The target was a tail protein from a viral metagenome, and the sequence used may represent a single domain of it.

Target sequence: MRAQITHRMEKVGPETVAILDDVTSGTFTFRKSGWLRAIEWESSNYASAATFTIAIADADGFTLYTSGALAHDSSGYIADVNRIIVDEEHTVTVTTGDPGVGGASINVTLLMER

The binder was a helical minibinder of 66 residues, with this starting sequence: WEERLSRVDASKMSKVQKYLLFKLMRMIMRARQAAQQGDQQGEEEEEEGEMLLMQLLQQVAEEQQQ

A model of the two together, with the target as the first chain:
């Protein structure tokens, strides 16, 4: 065990995910290992009444985390995500369904501990 | 970590926990092989993988004691 490892809270993002009219989801990728503790999010007021979800998959496409339904025109903090992230590329997918005219803009920040 | 692994009930682990367990074990084994060949990056990866595996097993053990 390395005695020199210090516990630090680090952020991935904020990343803005733009989801256009007639598009159902958007993604971004990250590569940072550690313990994913929480997710901060903020959604624009998009035209559709649909909720959205945030999911995280590893490099092999395995879904490590999927949120519950999140309300648009709001912001939030998802505590206790608590997923181990290894050092490889991960994909975050924000799924709104079709957001309608004007599209959607979802900001996502991942809170990681090392 | 082998000792801590022996203390968790594998049948009670979630699908994600099992997946991460095997993924970390594979990464540690690969890193260990590279370290045996003198690769300093392999040594660092082995140490990181073992730490993450210890943290996973601690989380699993805590959840099983609820």
């Amino acid at each position: 065990m390395r005695a020199q490892i210090t516990h630090r809270m680090e952020k991935v993002g904020p990343e803005t995910v733009a989801i256009l009219d007639d598009v159902t989801s958007g993604t971004f990728t990250f590569r940072k290992s550690g313990w994913l503790r929480a997710i901060e999010w903020e959604s624009s007021n998009y035209a559709s009444a649909a909720t959205f979800t945030i999911a995280i998959a590893d490099a092999d496409g395995f879904t490590l985390y999927t949120s519950g339904a999140l309300a648009h025109d709001s912001s939030g903090y998802i505590a206790d995500v608590n997923r181990i992230i290894v050092d490889e590329e991960h994909t975050v997918t924000v799924t709104t369904g079709d957001p309608g005219v004007g599209g959607a803009s979802i900001n996502v920040t991942l809170l990681m501990e090392r | 970590w082998e000792e801590r692994l022996s203390r968790v009930d594998a049948s009670k682990m979630s699908k994600v926990q099992k997946y991460l367990l095997f993924k970390l074990m594979r990464m540690i084994m690969r890193a260990r092989q590279a370290a045996q060949q003198g690769d300093q990056q392999g040594e660092e990866e082995e140490e990181e993988g073992e730490m993450l595996l210890m943290q996973l097993l601690q989380q699993v053990a805590e959840e099983q004691q609820q």

The site spanned strands and loops of the target. The strands contributed Trp35, Leu64, Asn82, Arg83, Ile84 and Arg114, while the loops supplied Arg31, Ser33, Phe62, Val86 and the acidic Asp58, Asp60, Asp87 and Glu88. The binder faced this surface with its second and third helices. All structures and effects described here were computed from models of the binding interface, and none was measured. Each mutant was built on the baseline, the best design up to that point, and compared with it.

K23R+E47R was predicted to bind more weakly than the starting design. In the second helix, binder Lys23 had formed salt bridges with target Asp58, Asp60 and Glu88 and rested against Val86, whereas Glu47 in the third helix had no lasting contact. The mutant could not be placed reliably on the target. Arginine keeps the positive charge, but its broader tip may have fitted the acidic cluster poorly, although the two changes could not be separated.

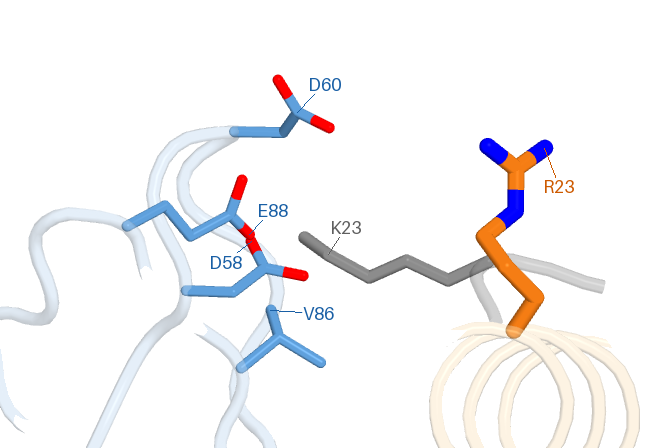
K23R near target Asp58, Asp60, Val86 and Glu88, with the old side chain in gray, the new one in orange and target residues in blue. Here and below, any dashes link polar atoms that lie close in one sampled model; only those that persist from model to model count as bonds in the text.

Computed binding went down with Y19R+R26K. Binder Tyr19, also in the second helix, had hydrogen-bonded to target Asp58 and lain against Asp58, Phe62 and Leu64, while Arg26 had no consistent partner. The mutant's position on the target was uncertain. Loss of the tyrosine contacts was a plausible cause, but an effect of R26K could not be excluded.

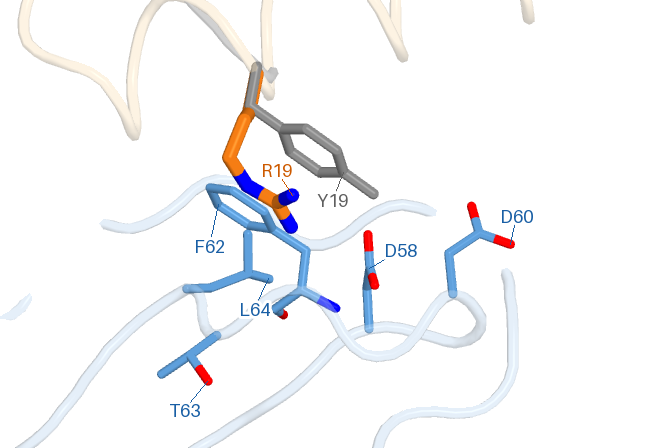
Y19R laid onto the earlier design's pose, with target Asp58, Asp60, Phe62 and Leu64.

Y19K alone was expected to be a weaker binder. Lysine could in principle pair with the target's nearby aspartates, but no dependable binding arrangement emerged. In the starting design, the tyrosine's combination of a hydroxyl for Asp58 and a ring for Phe62 and Leu64 apparently helped to hold the binder in place.

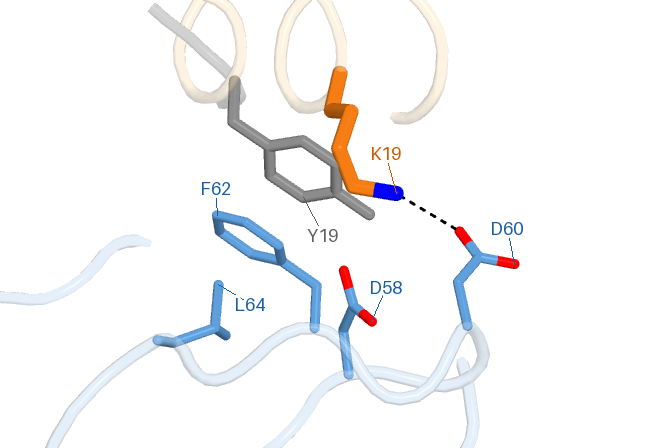
Y19K beside target Asp58, Asp60, Phe62 and Leu64.

L20R+E47A was predicted to bind more weakly. Binder Leu20 had touched target Leu64, and Glu47 had made no stable contact. The models again failed to settle on a placement. A long cationic side chain at position 20 may have been unwelcome near target Leu64 and Arg83, though E47A could also have contributed. The starting design remained the baseline.

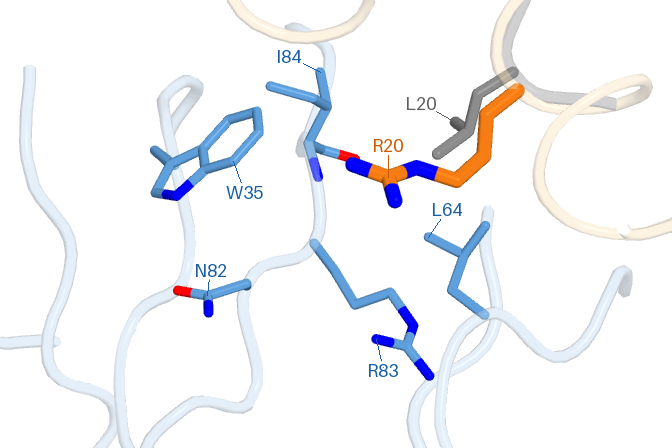
L20R superimposed on the earlier design's pose, with target Leu64, Asn82, Arg83 and Ile84.

With E46L+Q55E, computed binding went up. In the third helix, binder Gln55 had only grazed target Trp35 and Ile84, whereas Glu55 lay against Trp35 and hydrogen-bonded to it, as a carboxylate can with an indole NH. Position 46 had no persistent target contact before or after. The firmer hold on Trp35 was the likelier explanation, although it was not isolated, and binder Glu48 lost its salt bridge to target Arg114. Both changes entered the baseline.

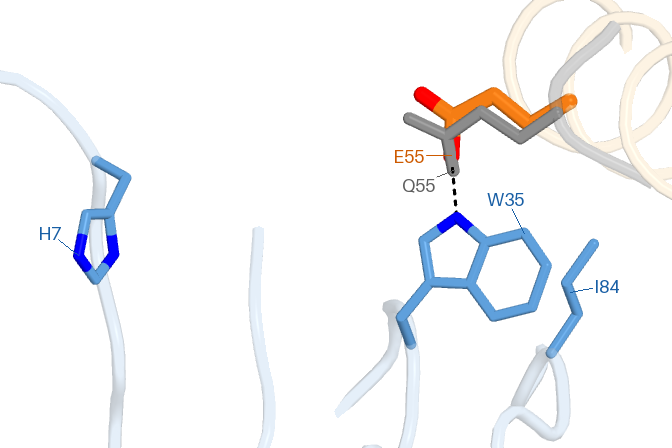
Q55E with target His7, Trp35 and Ile84.

L20Q was expected to be a stronger binder and was also retained. It exchanged the leucine's contact with target Leu64 for a hydrogen bond to the backbone of Ile84, suggesting that a neutral amide suited the polar groups exposed along this strand. Binder Leu24 shifted from target Val86 to Ile84, and Arg26 gained a salt bridge with Asp60, while Gln59 lost its hydrogen bond to the Asn82 backbone.

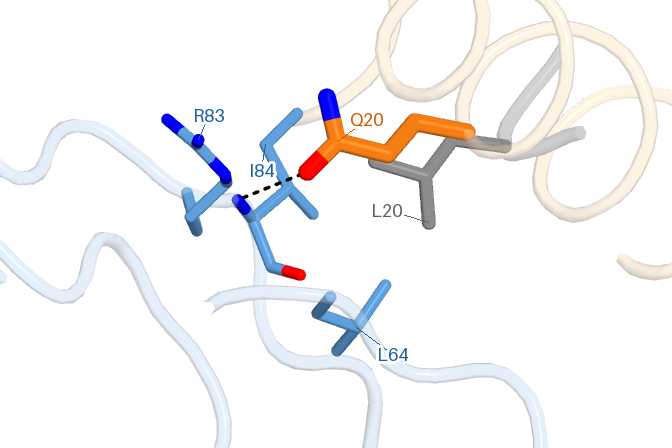
L20Q with target Leu64, Arg83 and Ile84.

Computed binding fell sharply with Y19I. Isoleucine kept the contact with target Phe62 but lost those with Leu64 and Asp58, including the hydrogen bond. The short, branched side chain probably could not span this mixed polar and nonpolar patch, and a regained contact between binder Leu24 and target Val86 did not compensate.

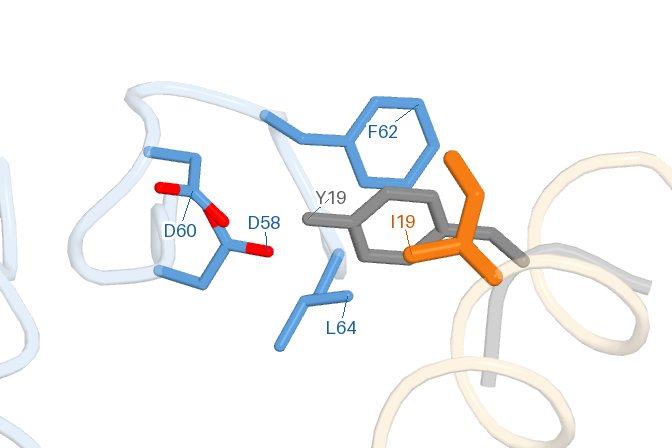
Y19I among target Asp58, Asp60, Phe62 and Leu64.

K23M+E48Q was predicted to bind far more weakly. The changes removed the charge with which binder Lys23 engaged target Asp58, Asp60 and Glu88, and neutralized Glu48, which had hydrogen-bonded to target Ser33. No trustworthy model of the complex resulted. Methionine resembles lysine in length but cannot form salt bridges, so leaving the acidic cluster unpaired was the probable cost, with the share due to E48Q unknown.

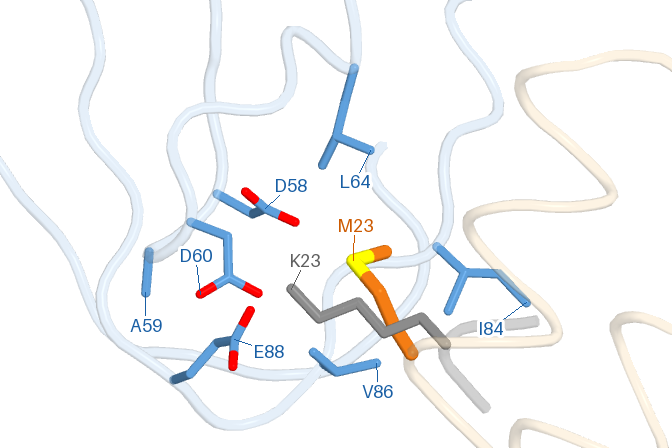
K23M with target Asp58, Asp60, Val86 and Glu88.

V16S was expected to be a much weaker binder. Binder Val16, in the second helix, had sat against target Phe62, whereas serine merely brushed Arg83. Neighboring Lys15 also lost contact with Phe62. A small polar residue seemed unable to replace the nonpolar surface that supported this end of the helix.

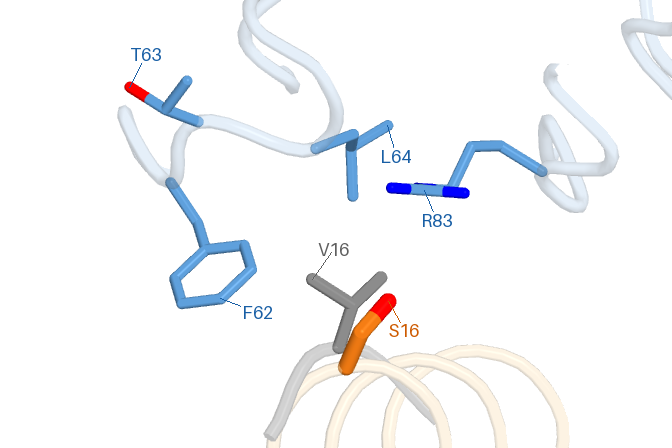
V16S near target Phe62, Thr63, Leu64 and Arg83.

E55V left computed binding essentially unchanged. Valine gave up the hydrogen bond to target Trp35 but made nonpolar contact with both Trp35 and Ile84, and binder Leu24 again reached Val86. Close packing could apparently substitute for the polar bond. The baseline kept Glu55.

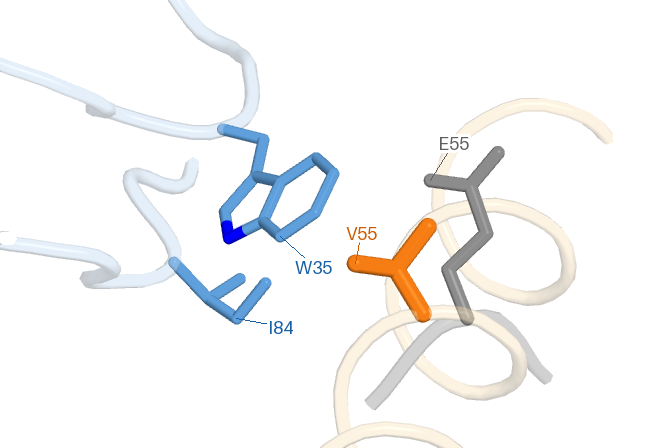
E55V beside target Trp35 and Ile84.

G49Y was predicted to bind more tightly and became the new baseline. Binder Gly49, in the third helix, had offered the target no regular contact. Tyrosine lay against target Val86 and hydrogen-bonded to the backbone of Asp87, while binder Gln20 gained contact with Arg83. The ring probably filled unused space beside the loop, and replacing glycine may also have steadied the helix.

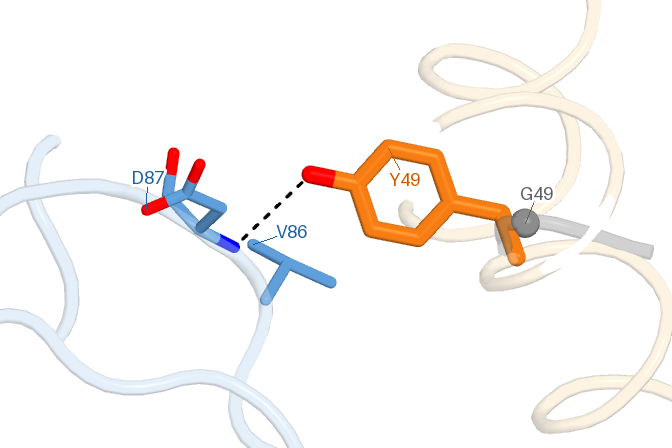
G49Y with target Val86 and Asp87.

Y19L lowered computed binding. Leucine preserved the contacts with target Phe62 and Leu64 but could not hydrogen-bond to Asp58. Binder Lys15 and Val16 both lost touch with Phe62, and Val16 with Arg83 as well, despite added contacts from Lys23 to Asp58 and from Leu24 to Val86. As with isoleucine, nonpolar contact alone appeared insufficient at position 19.

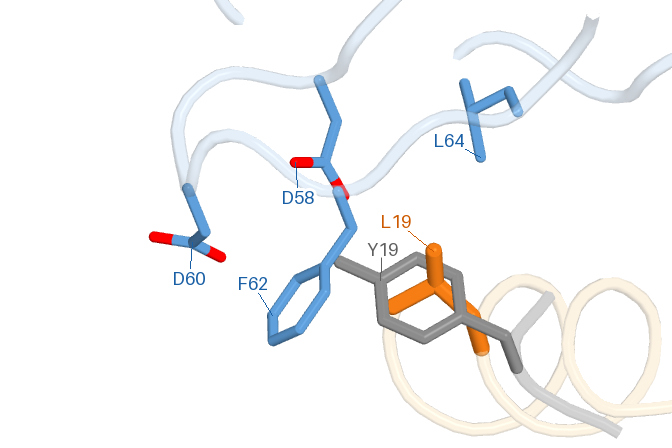
Y19L among target Asp58, Asp60, Phe62 and Leu64.

Y19K, made this time on the current baseline, was predicted to bind about as tightly as its parent. Lysine formed salt bridges with target Asp58 and Asp60 and lay along Asp60 and Phe62, while binder Val16 took over the contact with Leu64. Among other shifts, binder Arg26 lost its salt bridge to Asp60. The contrast with the earlier Y19K mutant suggested that lysine was tolerated only once other contacts, perhaps those of Gln20, Tyr49 and Glu55, held the binder in position. Tyr19 was kept.

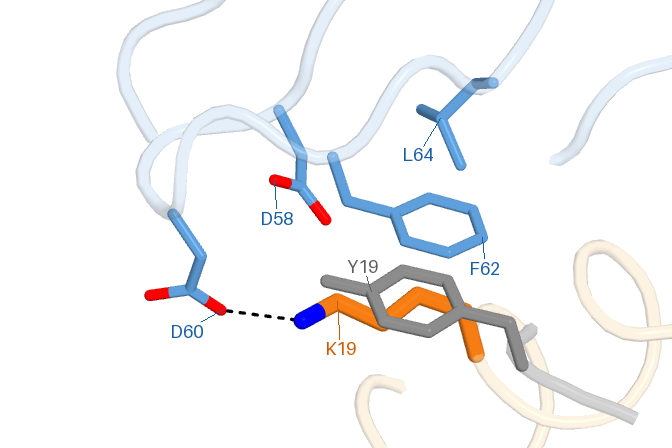
Y19K with target Asp58, Asp60, Phe62 and Leu64.

E45K+Q59M was expected to be a stronger binder, and both changes were carried forward. In the third helix, binder Glu45 had sat close to the similarly charged target Asp87. Lys45 turned that pairing into a salt bridge, although it brought a positive charge near target Arg31. Met59 contacted Trp35 as Gln59 had, with a less polar side chain, and binder Glu48 recovered its salt bridge to Arg114. The charge reversal offered the clearest explanation, but neither change was tested alone.

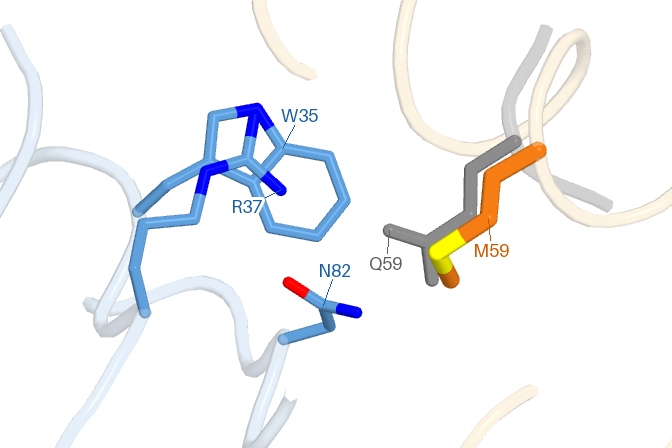
Q59M with target Trp35, Arg37 and Asn82.

Computed binding dropped steeply with E55L. Leucine lost the hydrogen bond to target Trp35 and made only glancing contact with Trp35 and Ile84. Contacts along the second helix also rearranged, with binder Lys23 leaving Val86 and Leu24 moving from Ile84 to Val86. Because valine had been tolerated on an earlier baseline, poor fit was a likelier cause than the missing hydrogen bond alone.

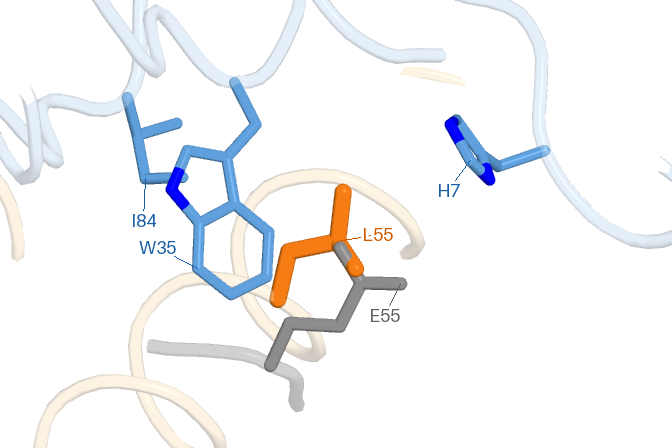
E55L near target His7, Trp35 and Ile84.

V16E+K45F was predicted to bind more weakly. Binder Val16 had nestled against target Phe62 and Arg83, whereas glutamate only skimmed these residues and Leu64. Phe45 touched target Asp87 and removed the like-charge pairing with Arg31, but gave up the salt bridge. Either loss could have accounted for the result, and the first echoed V16S. Neither change was kept.

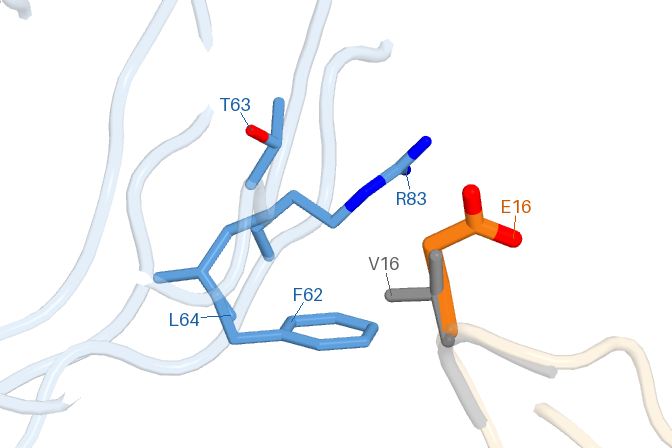
V16E with target Phe62, Thr63, Leu64 and Arg83.

The best design overall carried L20Q+E45K+E46L+G49Y+Q55E+Q59M. It was predicted to bind far more tightly than the starting design, and its interface was modelled with confidence.

Final sequence: WEERLSRVDASKMSKVQKYQLFKLMRMIMRARQAAQQGDQQGEEKLEEYEMLLMELLQMVAEEQQQ

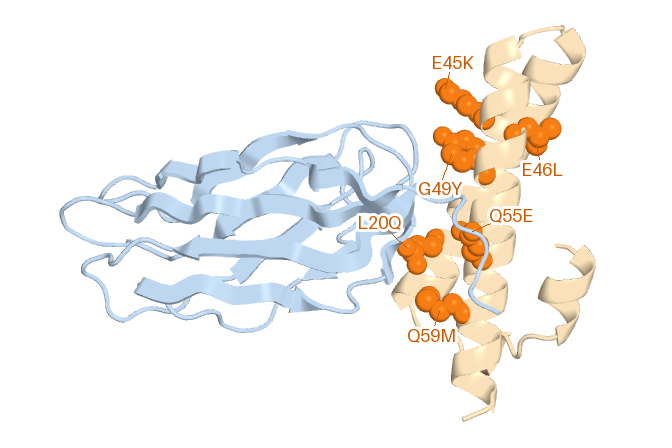
The final complex, with the target in pale blue, the binder in pale orange and side chains that differ from the start as orange spheres.

On the binder's second helix, the predictions favored a nonpolar residue such as Val16 against target Phe62, and a side chain at position 19 that both touched Phe62 and made a polar bond to Asp58. Tyrosine did this most dependably, while lysine matched it only in a later design. A neutral amide at position 20 suited the Ile84 backbone. Lys23 paired with Asp58, Asp60 and Glu88, and both mutants that replaced it, each alongside another change, had lower computed binding.

On the third helix, the predictions favored Tyr49 against target Val86 and the Asp87 backbone, and a residue at position 55 that sat closely against Trp35, either glutamate or valine. Lys45 opposite Asp87 and Met59 beside Trp35 were supported as a pair. Binder Leu24, Leu52 and Leu56 covered target Ile84, and Glu48 engaged Ser33 and Arg114, though none was varied alone. The models argued against polar residues at position 16, purely aliphatic ones at 19 and leucine at 55, and, less conclusively, against arginine at 19, 20 or 23 and removal of the charge at 23.